Student: The target is a DUF2007 domain-containing protein from Bacillota, with this sequence: MRKLQTQDIFNTFRIIKKANLKEEIKPIIKMAGSGELNIEDVGIEGILGVIEIMTESKAEQAIYEVLSGPFEMDPAKIRHMDLIELAANLETLSKENDLKRFFTLLAGLLSKK

The starting minibinder is: MSLKERKKAKLEKMFRKAINAYFDADGEDEFDAIGDIFAAFASGLDDGLSLLEVLGIFIKVLIQVLKERN

Computed backbone of the complex, before any changes:
């Protein structure tokens, strides 16, 4: 695992701008209306529920591509990572980096003003 | 209510506002709402919540908004 770099900010921004996120979450909207999303407990299990619904979406692939840089792994390896290992890697990323600043910079790039 | 519970409640309100703005928006205003989601992530981390706590709250609120809008 490596520290976040300037390229990670711009790669994340580019991926967000190119994704059609509303189209990618339509299956989630449909399942929410059917009551199939009954995940009231948040955390790892909630994350898994959303990932399963987004399976094979461009948004799912975009998440793995964003993480592949700092994790130093192929996106395919991240896709098949078990949830405990994913949570541990996210915790390590958070501890070794200033994620507050990273998200603040992303928010600024996405803002019209 | 505890301090941590107040910080989580504040974050839930921020996410709810930004997520609803995202689904209400057309075109370029969608990116402003996504930016507000990332600003909420930053706010939660600044308040001392862990990344996994912030992410979990985001997913919870996203599901709630999706259910409300359908």
């Amino acid at each position: 695992m490596r520290k976040l770099q300037t390229q990670d900010i711009f790669n994340t921004f580019r991926i967000i701008k190119k994704a059609n996120l509303k189209e990618e979450i339509k299956p989630i909207i449909k399942m929410a209306g059917s009551g199939e999303l009954n995940i009231e407990d948040v955390g790892i299990e909630g994350i898994l529920g959303v990932i399963e619904i987004m399976t094979e979406s461009k948004a799912e692939q975009a998440i793995y591509e964003v993480l592949s840089g700092p994790f130093e792994m192929d996106p395919a390896k991240i896709r098949h990572m078990d949830l405990i290992e994913l949570a541990a890697n996210l915790e390590t990323l958070s501890k070794e980096n200033d994620l507050k600043r990273f998200f603040t910079l992303l928010a600024g790039l996405l803002s019209k003003k | 209510m505890s301090l941590k519970e107040r910080k989580k409640a504040k974050l839930e309100k921020m996410f709810r506002k930004a997520i609803n703005a995202y689904f209400d928006a057309d075109g370029e205003d969608e990116f402003d709402a996504i930016g507000d989601i990332f600003a909420a992530f930053a706010s939660g981390l600044d308040d001392g919540l862990s990344l996994l706590e912030v992410l979990g709250i985001f997913i919870k609120v996203l599901i709630q908004v999706l259910k409300e809008r359908n």

All structures and outcomes here are computed predictions, not laboratory measurements. What do the binder swaps F23L, G35A and F38L do together?

Tutor: The variant ranks far lower than the start, our reference. In the reference, binder F23 meets target I25, G35 grazes target A107 and L110, and F38 nestles among target I16, F103, L106, A107 and L110. The variant cannot be placed reliably, and no single swap can be blamed.

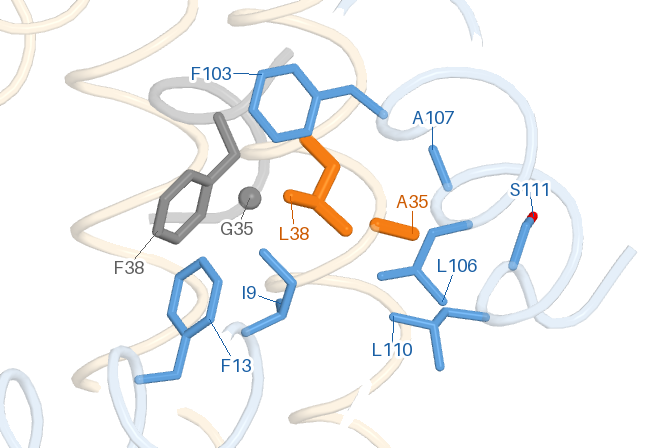
F38L and G35A near target F103, A107 and L110, with old side chains gray, new ones orange and target residues blue. Each close-up shows one of several predicted models, with close polar atoms joined by dashes; the text counts only contacts that most of the models share.

Student: What about E28D?

Tutor: Predicted binding is about unchanged. Binder loop residue E28 forms a salt bridge with target K112, which the shorter aspartate hardly reaches. That bridge seems dispensable, and the reference stays.

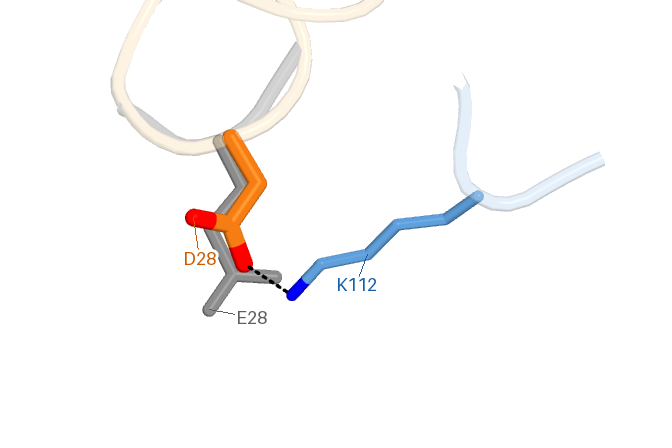
E28D beside target K112.

Student: How does L51G fare?

Tutor: Predicted binding is much weaker. L51, on the binder's third helix, rests against target L90, S94, L99 and F103. Glycine gives no dependable pose, probably because it empties this largely oily patch and loosens the helix.

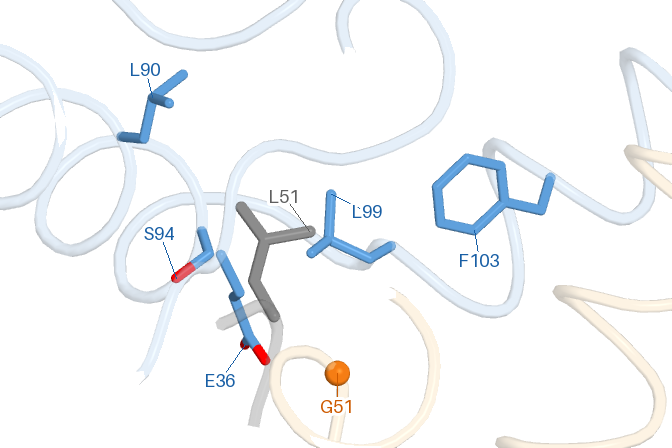
L51G with target L90, S94, L99 and F103.

Student: And L51Y?

Tutor: It also ranks far lower, with its placement uncertain. Tyrosine may be too bulky or polar for the same patch. Together, these swaps suggest a need for a medium-sized hydrophobic side chain.

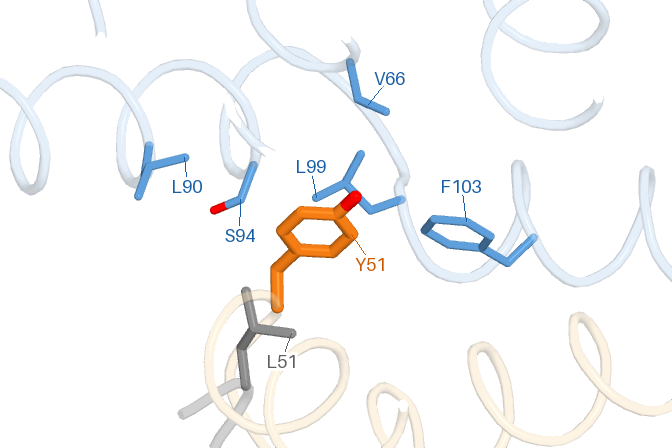
L51Y with target V66, L90, L99 and F103.

Student: What does F38L do alone?

Tutor: The predicted effect is strongly negative. The ring on the binder's second helix spans a hydrophobic surface from target I16 to L110, which the smaller leucine presumably cannot fill; no trustworthy pose emerges. This swap could suffice to explain the first variant.

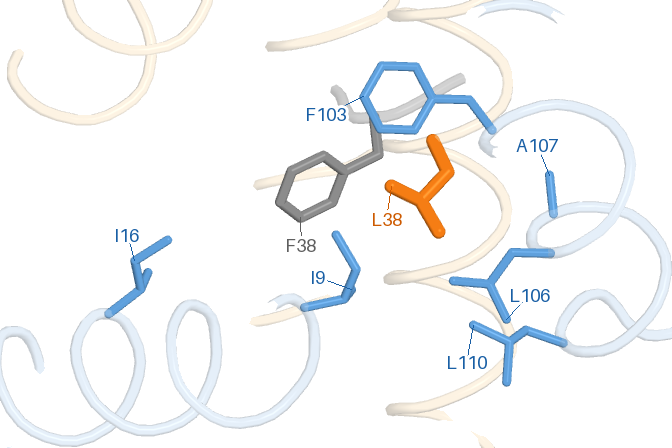
F38L among target I16, F103, L106 and L110.

Student: What about A25D, G35A and L66A together?

Tutor: This variant ranks higher and becomes the reference, carrying all three swaps forward. Binder A35 sits against target A107, L110 and S111, where glycine made little contact. In the binder's loop, D25 loses alanine's backbone hydrogen bond to target K22, while binder A66 still meets target I29. Elsewhere, binder I63 gains target A32, and losses include binder E30's salt bridge to target K22. Filling the gap at position 35 plausibly helps, but its contribution isn't isolated.

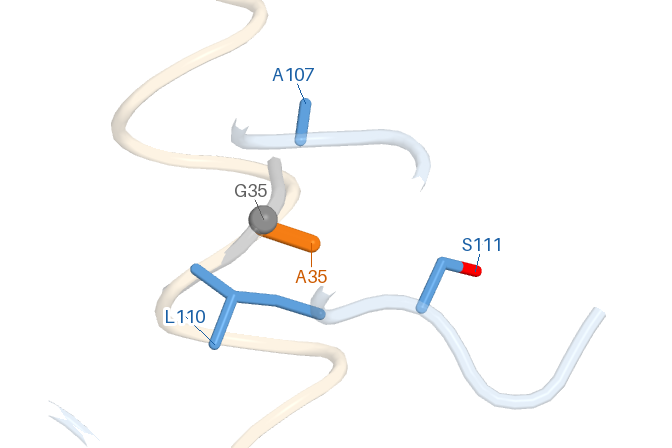
G35A beside target A107, L110 and S111.

Student: What happens with A35L?

Tutor: Predicted binding weakens sharply. Alanine already touches target A107, L110 and S111, so leucine probably overcrowds the spot, though there is no reliable pose to confirm it.

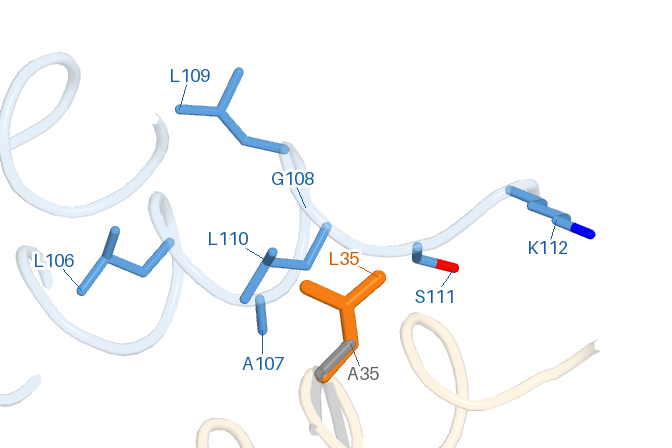
A35L, overlaid on the earlier design's pose, near target A107, L110 and S111.

Student: And Y22F with F31L and F41Y?

Tutor: The combination ranks far lower. In the reference, binder Y22 hydrogen-bonds to target K22, F31 covers target I16, K17 and L110, and F41 leans on target F103. Removing one ring or making another more polar could spoil the packing, but the new arrangement is uncertain and the swaps are confounded.

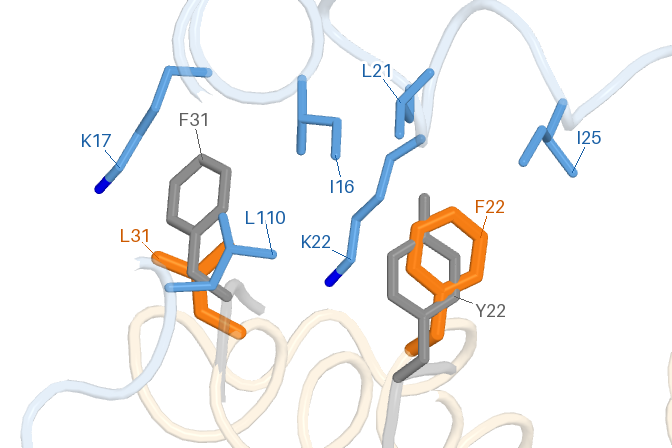
Y22F and F31L, overlaid on the earlier design's pose, near target I16, K17, K22 and L110.

Student: How does Y22F do by itself?

Tutor: Predicted binding is stronger, so F22 joins the reference. Without its hydroxyl, this first-helix residue loses a hydrogen bond to the backbone of target K22. It keeps its own backbone bond and packing there, and adds target L21, suggesting that a nonpolar ring fits better. The previous drop therefore likely involves F31L, F41Y or both.

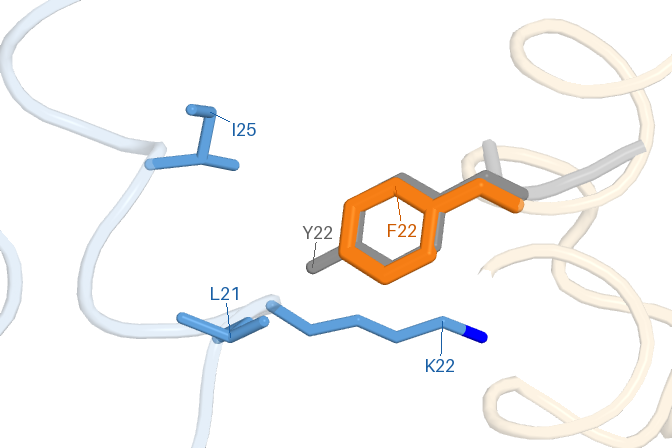
Y22F with target L21, K22 and I25.

Student: What about L45Q?

Tutor: It has a large negative predicted effect. L45, on the binder's second helix, lies against target L99, K100 and F103. Glutamine leaves the pose unresolved, and its amide is probably costly to bury against so much hydrocarbon.

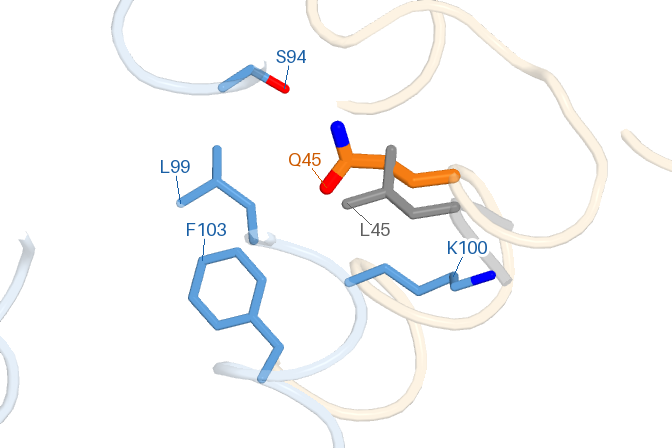
L45Q near target L99, K100 and F103.

Student: And D32A?

Tutor: That ranks lower. Binder D32, early in the second helix, hydrogen-bonds to target S111 and the backbone of target K112. Alanine does neither and only brushes target L110. Binder D29 also loses its salt bridge to target K112, so D32 may hold the target's tail in place.

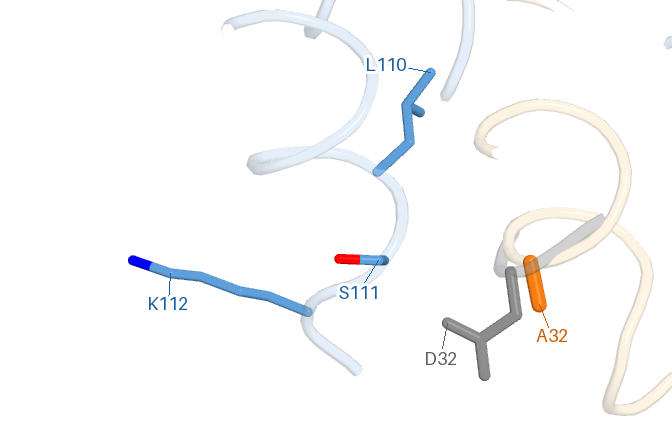
D32A with target L110, S111 and K112.

Student: What does E53I do?

Tutor: Predicted binding is far weaker. Neither side chain at this third-helix position touches the target consistently. Binder L62 gains contact with target I29, while binder N70 loses its hydrogen bond to that residue's backbone. These shifts don't explain so large a drop.

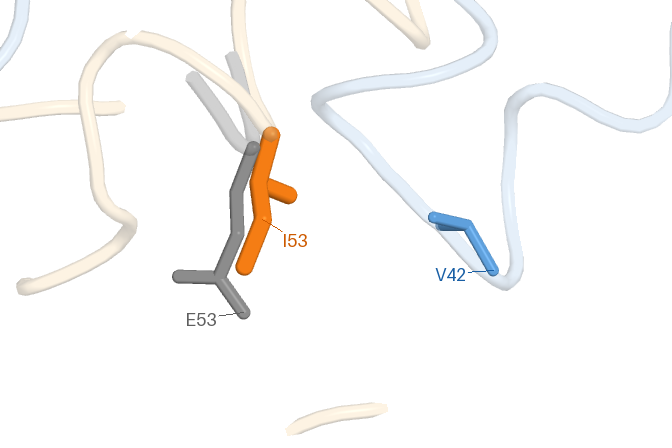
E53I shown with target V42.

Student: How about E30A, F41Y and L52R together?

Tutor: The predicted effect is heavily negative. In the reference, binder E30 skims target L21 and K22, F41 meets target F103, and L52 meets target E91. Arginine might pair with that glutamate, but no credible pose shows it. F41Y appears in both this and an earlier low-ranking combination, making it suspect without isolating it.

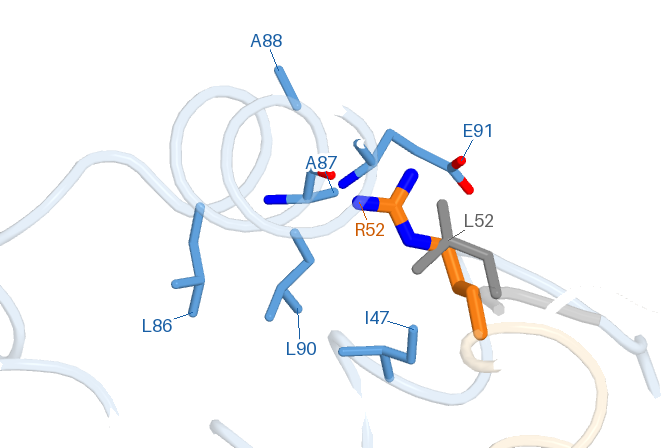
L52R, overlaid on the earlier design's pose, near target A87, L90 and E91.

Student: What happens with L55F?

Tutor: It ranks much lower. L55, on the binder's third helix, contacts target I47. A rigid ring may not fit there, though the variant's placement is too uncertain to tell.

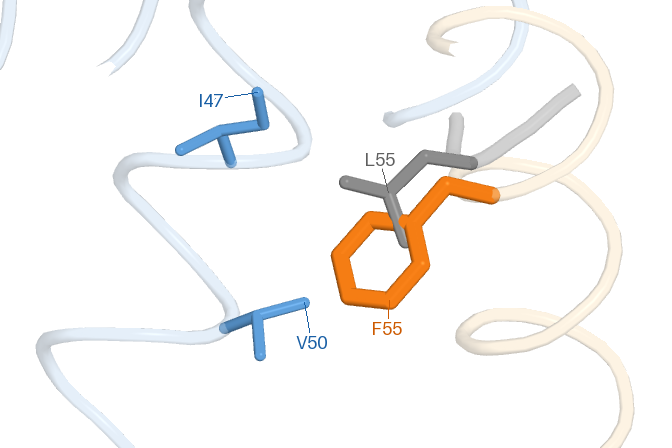
L55F beside target I47 and V50.

Student: And F23L alone?

Tutor: The predicted effect is positive, and this becomes the reference. On the binder's first helix, F23 touches target I25 and I29, whereas leucine keeps only I29. Binder E30 gains a hydrogen bond to target K22's backbone, and binder L62 and A66 gain target I29 and A32 respectively, though binder N70 loses its bond to target I29. The smaller side chain may let its neighbors settle closer. A helpful swap can thus hide in a poor combination, like the first variant.

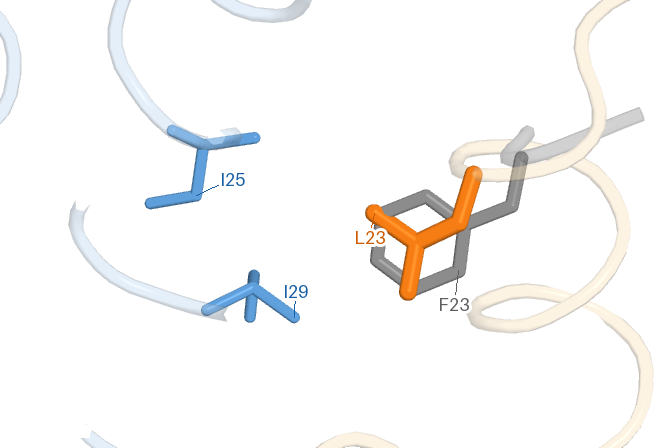
F23L beside target I25 and I29.

Student: What about Q64M?

Tutor: The ranking hardly moves, so the reference stays. Q64, on the binder's third helix, only grazes target I39, and methionine makes no lasting contact, so little seems at stake.

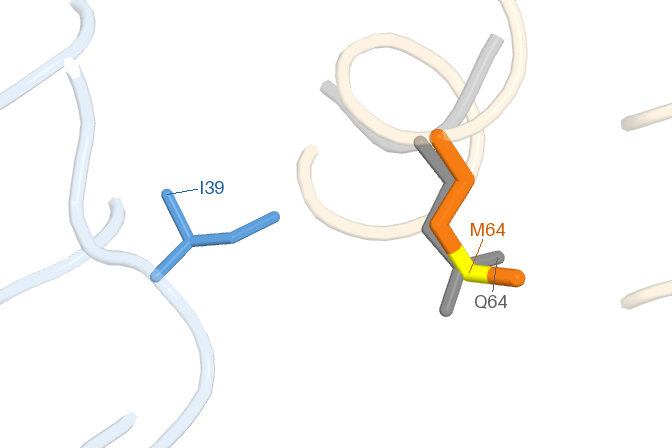
Q64M near target I39.

Student: Which design is best overall?

Tutor: The one carrying Y22F, F23L, A25D, G35A and L66A. It ranks far higher than the start, and its interface is predicted with confidence.

Its sequence is: MSLKERKKAKLEKMFRKAINAFLDDDGEDEFDAIADIFAAFASGLDDGLSLLEVLGIFIKVLIQVAKERN

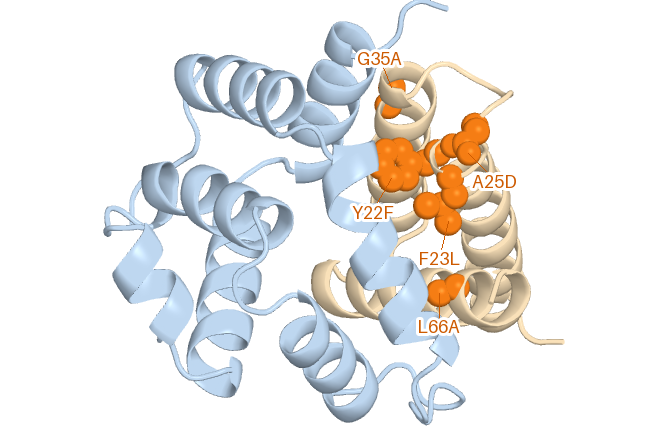
The whole final complex, with the target pale blue, the binder pale orange and side chains changed from the start as orange spheres.

Student: What does this target want from a binder?

Tutor: The predictions favor a closely fitted hydrophobic core: an aromatic ring at binder position 38 and leucines at 45 and 51, all around target F103. Binder F31 and F41 extend that surface, though neither is changed alone. On the binder's first helix, they favor phenylalanine at 22 and leucine at 23, facing the target from L21 to I29. At the polar edge, they favor binder D32 for its hydrogen bonds to target S111 and K112.

They disfavor leucine's bulk at binder position 35, where alanine fits, along with rings at 51 or 55, smaller side chains at 38 or 51, and a polar one at 45. Binder E53 is best kept despite lacking steady contact, while peripheral positions 28 and 64 tolerate the swaps tried.